Side-chain substitutions in a minibinder against SarZ

The starting design was a 66-residue minibinder that laid its second and third helices against a helical surface of the HTH-type transcriptional regulator SarZ. All structures here were computed, so every effect on binding is a prediction rather than a measurement.

Target sequence: MNKDTLDYQLYLVQREIIKKYNREFLKSYSLSYQHYLVLMVLDEYNALPVLQLGEKLAFQSGTITPIVKKMEANGLVERRRMSSDERVVEVILTEKAKKLIESLKETPLNMYMSSNLTIEEYQLLMKLSKKLTDNMTY

Starting binder sequence: MTIREQVREAIAELERRLEEAKEPGSEKMRWVRWMYEQAKYAVERAKTDEYLRRLLKATRAFIAYA

Predicted complex (target, then binder):
Amino acid sequence: MNKDTLDYQLYLVQREIIKKYNREFLKSYSLSYQHYLVLMVLDEYNALPVLQLGEKLAFQSGTITPIVKKMEANGLVERRRMSSDERVVEVILTEKAKKLIESLKETPLNMYMSSNLTIEEYQLLMKLSKKLTDNMTY
Amino acid sequence: MTIREQVREAIAELERRLEEAKEPGSEKMRWVRWMYEQAKYAVERAKTDEYLRRLLKATRAFIAYA
């Protein structure tokens, strides 16, 4: 098996990033990486319909609902029906989650510092990763 | 001078680079601004000298990049 392929290397990188986040940043808050991603998206958008939240995270259908239910049970989010359309369930950050997000704001800096990449390498990797994603998502 | 004080000095230098920038809206200077804001947030919250040394290294790299 040839392990020197781009797709295999990207898989390994993702696995190592998740392990590092869990070990170094998320463990002390009892968060999974998926919970962290949900918090990051909701911090940007304030509140989102559950289905749209799943779409923003590129989750497969049915994956987002169990995650949101667990986060609600842990006091990180609330689910409520939109006043303008009660068929739509929104996910909203709690005050507990907002405080937790403040503690996680330095996570992107920590990722850069841990990479040991030059600034130019880091920027190029971001640019190329976005290009790949854009070409594959149609 | 403590490691935290060294980080504060590096952050001040980064601020001067932002103020003196020829193209303040360029992609390069937006990255420098991102680092400046991150370092300002992190320097007073850092709990270990090891973290501060990493922050200093990163901040100085951005000074040279700017």
């Amino acid at each position: 098996m040839n392990k020197d392929t781009l797709d295999y290397q990207l898989y390994l990188v993702q696995r190592e990033i998740i392990k590092k986040y869990n070990r170094e940043f998320l463990k002390s808050y009892s968060l999974s990486y998926q919970h962290y991603l949900v918090l990051m998206v909701l911090d940007e958008y304030n509140a989102l319909p559950v289905l749209q939240l799943g779409e923003k995270l590129a989750f497969q259908s049915g994956t987002i609902t169990p995650i949101v239910k667990k986060m609600e049970a842990n006091g990180l989010v609330e689910r409520r029906r939109m006043s303008s359309d009660e068929r739509v369930v929104e996910v909203i950050l709690t005050e507990k989650a907002k405080k937790l997000i403040e503690s996680l704001k330095e996570t992107p800096l920590n990722m850069y510092m841990s990479s040991n990449l030059t600034i130019e390498e880091y920027q190029l990797l971001m640019k190329l990763s976005k290009k790949l994603t854009d070409n594959m998502t149609y | 001078m403590t490691i935290r004080e060294q980080v504060r000095e590096a952050i001040a230098e980064l601020e001067r680079r932002l103020e003196e920038a020829k193209e303040p809206g360029s992609e390069k200077m937006r990255w420098v601004r991102w680092m400046y804001e991150q370092a300002k947030y992190a320097v007073e919250r850092a709990k270990t000298d090891e973290y501060l040394r990493r922050l200093l290294k990163a901040t100085r790299a951005f000074i040279a990049y700017a």

From binder helix 2, Trp31 rested against target Tyr122, Gln123 and Met126, while Trp34, Met35 and Gln38 gathered around target Leu109. From helix 3, Tyr51, Leu55 and Ala58 surrounded target Met113, and Phe62 and Tyr65 covered target Ile119. Each variant was compared with the parent sequence, meaning the best design up to that point.

The first substitution, p.Trp31Asn, weakened the modelled interaction. The indole had spanned target Tyr122, Gln123 and Met126, which a small amide would struggle to do. The variant could not be placed reliably, however, so its contacts remained unknown.

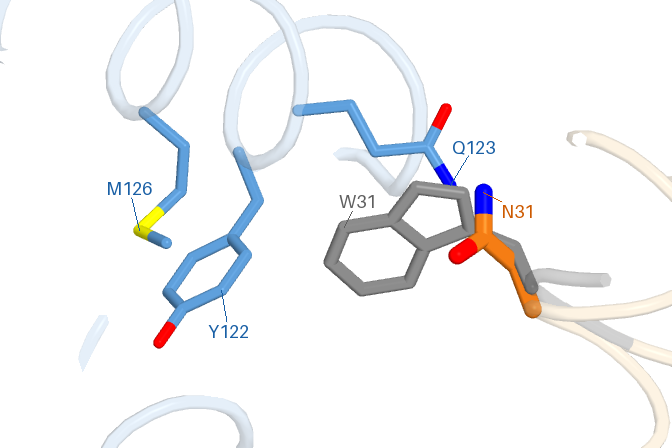
Binder p.Trp31Asn beside target Tyr122, Gln123 and Met126, with the old side chain gray, the new one orange and target residues blue. Here and below, any dashes link polar atoms that lie close in one sampled model; the text counts only contacts that most of the models share.

In helix 3, p.Arg54Asp scored above the parent sequence and was carried forward. Both side chains only grazed target Met113, so the contacts did not explain why reversing the charge helped.

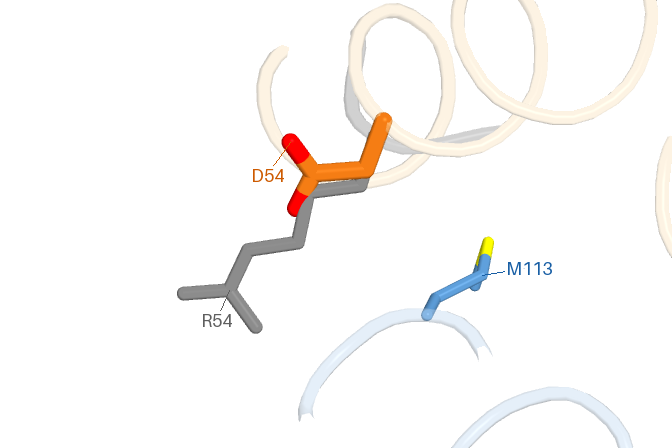
Binder p.Arg54Asp beside target Met113.

Pairing p.Tyr41Leu with p.Asp54Arg left the modelled interaction about the same. Binder Tyr41 had hydrogen-bonded to the backbone of target Glu102 and leaned on Lys105 and Glu106, whereas leucine merely brushed Glu106. Binder Arg45 gained a backbone hydrogen bond and a salt bridge with target Glu102, possibly compensating, while Arg54 stayed peripheral. Neither substitution was kept.

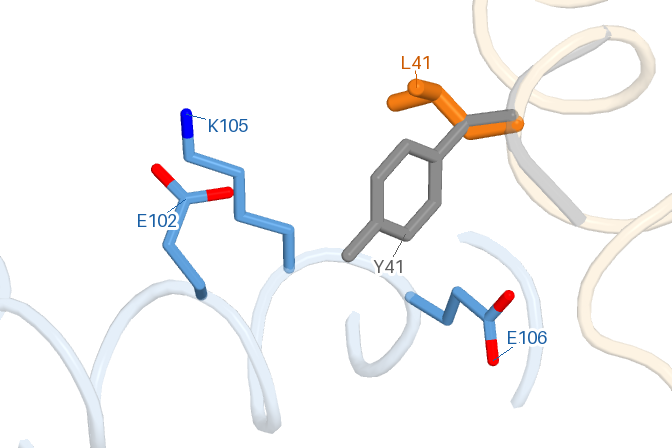
Binder p.Tyr41Leu beside target Glu102, Lys105 and Glu106.

With p.Phe62Leu, the modelled interaction got stronger, and this variant became the parent sequence. The smaller side chain kept target Ile119 but let go of Tyr112. Elsewhere, binder Trp31 reached target Ile119 and binder Gln38 reached target Glu106 and Pro108, although some contacts disappeared, including the hydrogen bond from binder Tyr65 to target Gln123. Removing the ring may have let the helices settle differently.

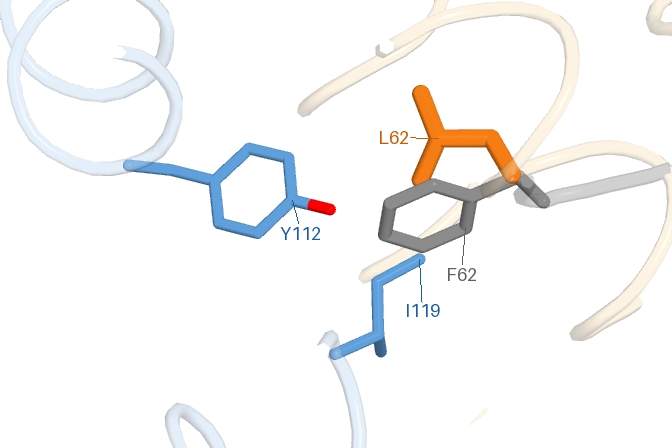
Binder p.Phe62Leu beside target Tyr112 and Ile119.

At the same position, p.Leu62Met scored about level with the parent sequence. Methionine traded leucine's firm contact with target Ile119 for glancing ones with Leu109 and Ile119. A flexible hydrophobic chain seemed tolerable here, but leucine stayed.

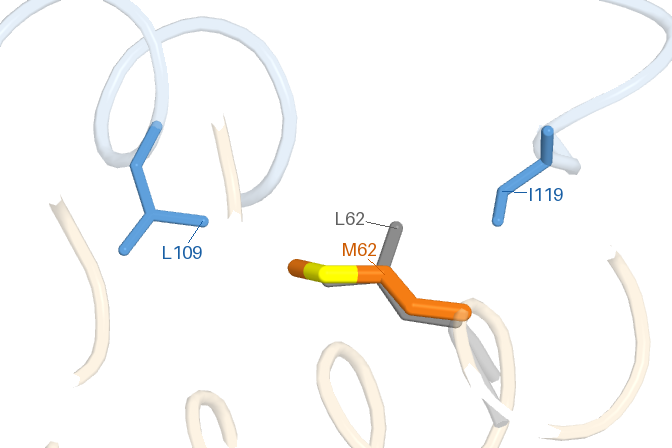
Binder p.Leu62Met beside target Leu109 and Ile119.

The substitution p.Trp31Gln made the modelled interaction much weaker. Tryptophan had covered target Ile119, Tyr122 and Gln123, and glutamine retained only Gln123. Binder Met35 also shifted from target Leu109 to Ile119. A narrow polar chain apparently could not replace the broad ring against this partly hydrophobic patch.

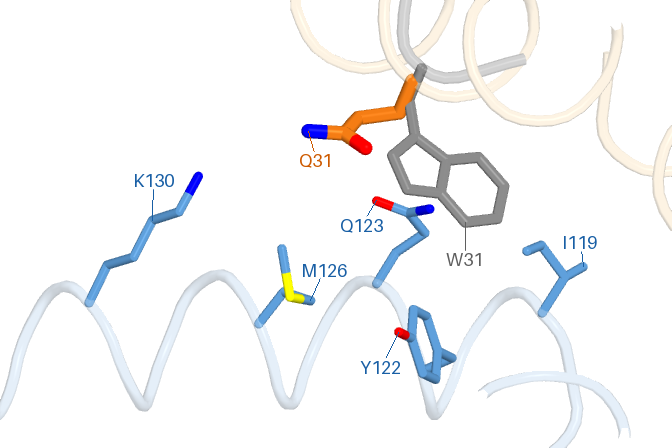
Binder p.Trp31Gln beside target Ile119, Tyr122, Gln123 and Met126.

A variant combining p.Ala61Val and p.Leu62Phe scored far below the parent sequence. Valine pressed against target Ile119, which alanine had only skimmed. Phenylalanine regained target Tyr112, and the surrounding contact changes seen with leucine were reversed. Two enlarged neighbours may have crowded Ile119, though valine was never tried alone on this parent sequence.

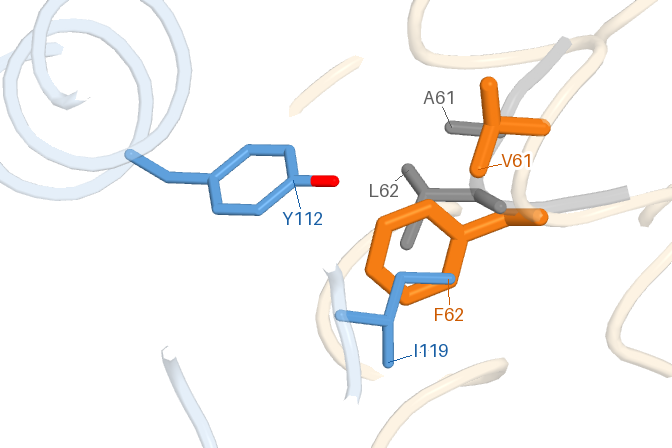
Binder p.Ala61Val and p.Leu62Phe beside target Tyr112 and Ile119.

One turn back along helix 3, p.Ala58Met weakened the modelled interaction. Methionine kept alanine's contacts with target Tyr112 and Met113 and added Leu109, so lost contact was not the explanation. Perhaps a methyl group already filled the space comfortably.

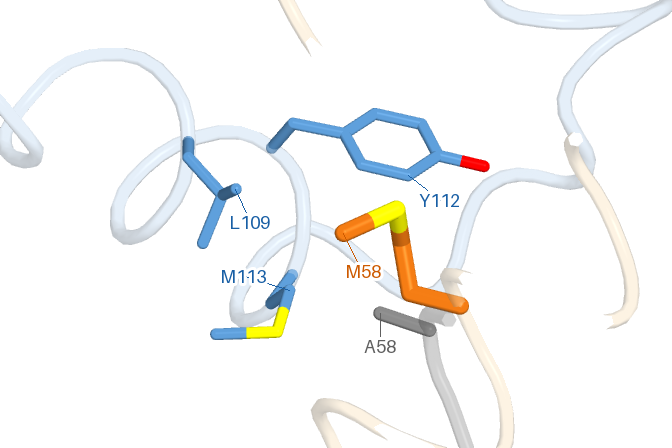
Binder p.Ala58Met beside target Leu109, Tyr112 and Met113.

Together, p.Leu55Met and p.Ala61Ile scored far below the parent sequence. Binder Leu55 had sat against target Met113, and binder Ala61 close to target Tyr112 and Ile119. No trustworthy arrangement emerged for the variant. Bulk at position 61 was again a suspect, but either substitution could have been responsible.

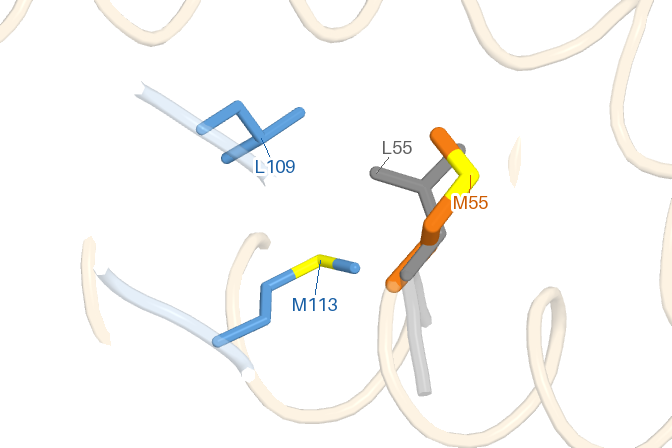
Binder p.Leu55Met beside target Leu109 and Met113.

On its own, p.Asp54Arg made no appreciable difference to the modelled interaction. Arginine lightly touched target Met113 and Ser114, remaining as marginal as aspartate. Asp54 was retained, although its earlier advantage did not show in this background.

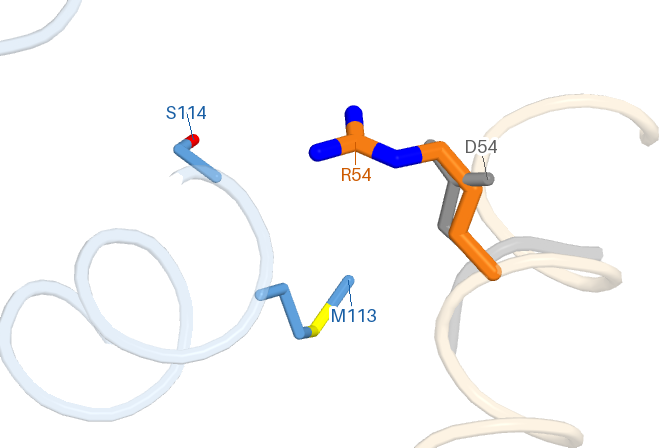
Binder p.Asp54Arg beside target Met113 and Ser114.

In helix 2, p.Arg45Lys scored roughly even with the parent sequence. Lysine preserved both the salt bridge to target Glu106 and the hydrogen bond to the Ser103 backbone, suggesting that either long, positive side chain could serve. Arginine remained in place.

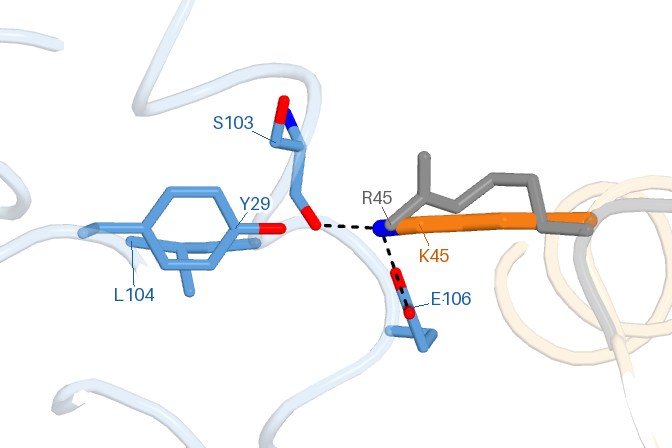
Binder p.Arg45Lys beside target Tyr29, Ser103, Leu104 and Glu106.

When p.Gln38Asn came with p.Arg45Tyr, the modelled interaction got weaker. Asparagine kept the hydrogen bond to the backbone of target Leu109 and added one to that of Lys105, but lost Pro108. Tyrosine found no lasting partner, forfeiting arginine's salt bridge and hydrogen bond, and binder Ala42 parted from target Glu106. The missing charge and the shorter reach at position 38 were both plausible causes.

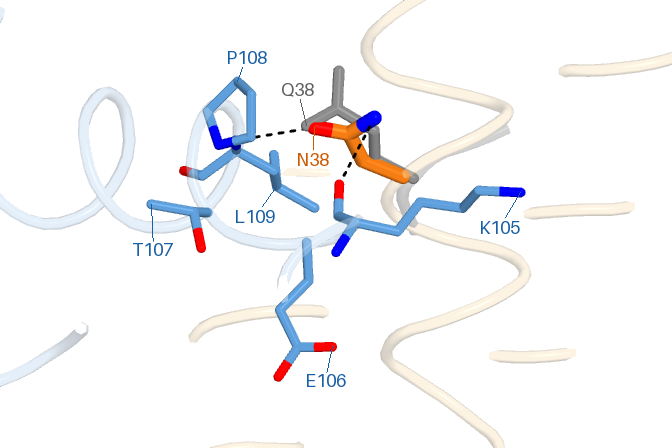
Binder p.Gln38Asn beside target Lys105, Glu106, Pro108 and Leu109.

The pair p.Gln38Val and p.Tyr51Met weakened the modelled interaction greatly. Valine stayed against target Glu106 and Leu109 but lost Pro108 and the backbone hydrogen bond. Methionine held no stable contact where tyrosine had hydrogen-bonded to target Asn110 and lain against Met113. Binder Arg45 also lost its bond to target Ser103. With both helices affected, the cost could not be assigned to one substitution.

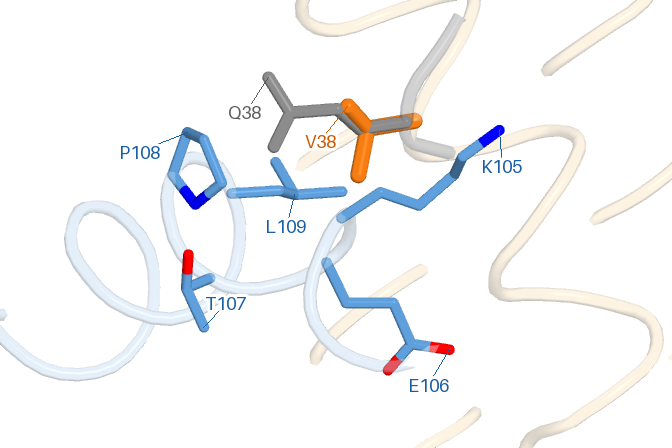
Binder p.Gln38Val beside target Glu106, Pro108 and Leu109.

Tried again on the current parent sequence, p.Trp31Asn scored below it. This time asparagine could be seen hydrogen-bonding to target Gln123, but it left Ile119 and Tyr122, while binder Met35 picked up target Ile119. The new polar bond apparently did not repay the loss of aromatic surface.

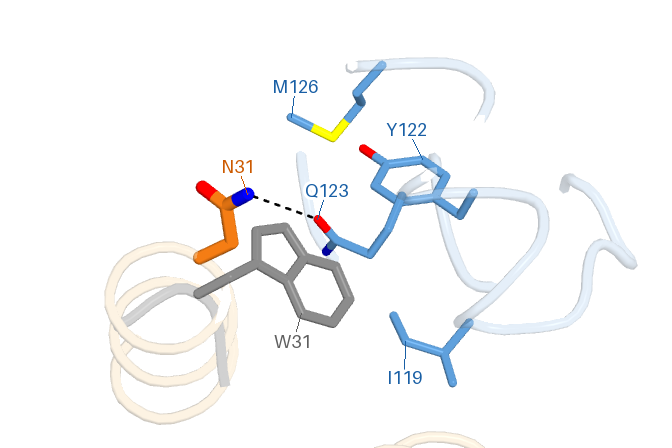
Binder p.Trp31Asn beside target Ile119, Tyr122, Gln123 and Met126.

Combining p.Gln38Ile with p.Tyr41Ile strengthened the modelled interaction, and both entered the parent sequence. Ile38 gave up glutamine's hydrogen bond but kept target Glu106, Pro108 and Leu109, the latter two being natural partners for a hydrocarbon chain. Ile41 only brushed target Lys105 and lost tyrosine's bond to the Glu102 backbone. Binder Arg45 moved from target Ser103 to take over that bond and add a salt bridge with Glu102, as it had alongside leucine at position 41. Better hydrophobic matching and this rearrangement may both have contributed, but neither substitution was tested alone.

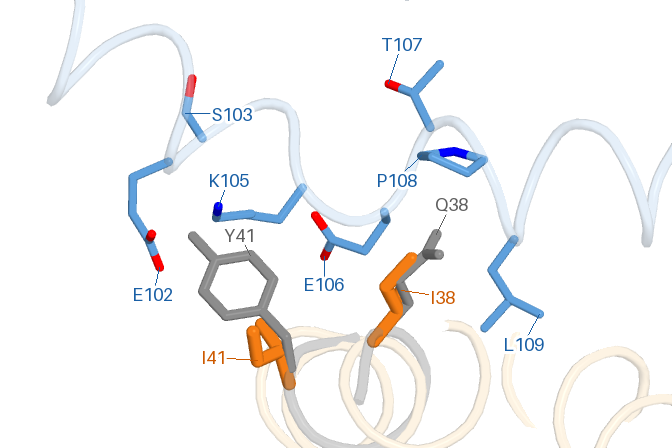
Binder p.Gln38Ile and p.Tyr41Ile beside target Glu102, Lys105, Glu106, Pro108 and Leu109.

The variant p.Trp31His scored far below the parent sequence. Histidine touched target Gln123 and Met126 but lost Tyr122. Binder Met35 exchanged target Pro108 for Tyr112, and binder Tyr65 gained target Glu120. A smaller, more polar ring seemed insufficient, and Trp31 stayed.

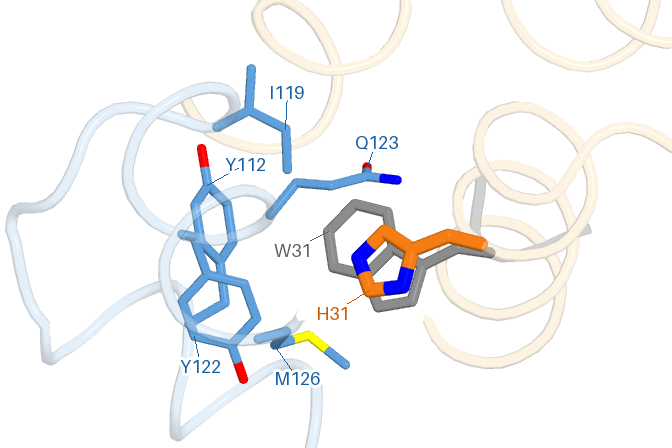
Binder p.Trp31His beside target Tyr122, Gln123 and Met126.

The best design overall carried p.Gln38Ile, p.Tyr41Ile, p.Arg54Asp and p.Phe62Leu. It scored far above the starting design, and its interface was predicted with confidence.

Final binder sequence: MTIREQVREAIAELERRLEEAKEPGSEKMRWVRWMYEIAKIAVERAKTDEYLRDLLKATRALIAYA

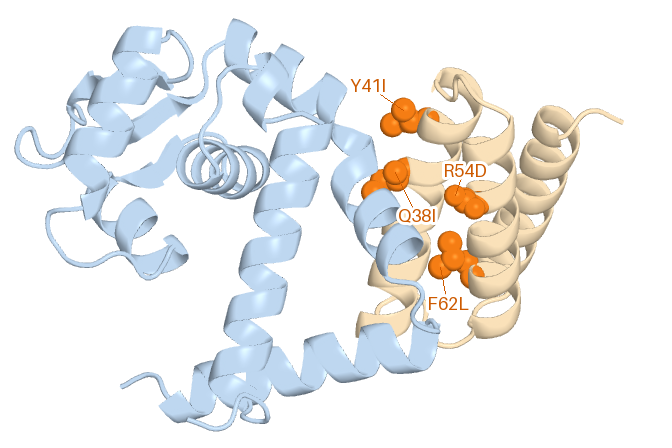
The whole final complex, with the target pale blue, the binder pale orange and side chains that differ from the start as orange spheres.

Against this face of SarZ, the predictions favored a closely fitted hydrophobic centre with polar bonds toward its edge. On binder helix 2, that meant tryptophan at 31 against target Tyr122 and Gln123, and a side chain at 38 that reached both target Pro108 and Leu109. Isoleucine did best there, in company with isoleucine at 41. A positive residue at 45 suited target Glu106 and, in the final design, Glu102.

On helix 3, the favored designs kept Tyr51 bonded to target Asn110, Leu55 and a small Ala58 against target Met113, and Ala61, Tyr65 and an aliphatic residue at 62 around target Ile119. The case for aspartate at 54 was mixed. The predictions argued against smaller polar replacements for Trp31, methionine at 58 and phenylalanine at 62. Less certainly, because the evidence came from paired substitutions, they also discouraged enlarging Ala61, shortening residue 38, or giving up Tyr51 or the charge at 45.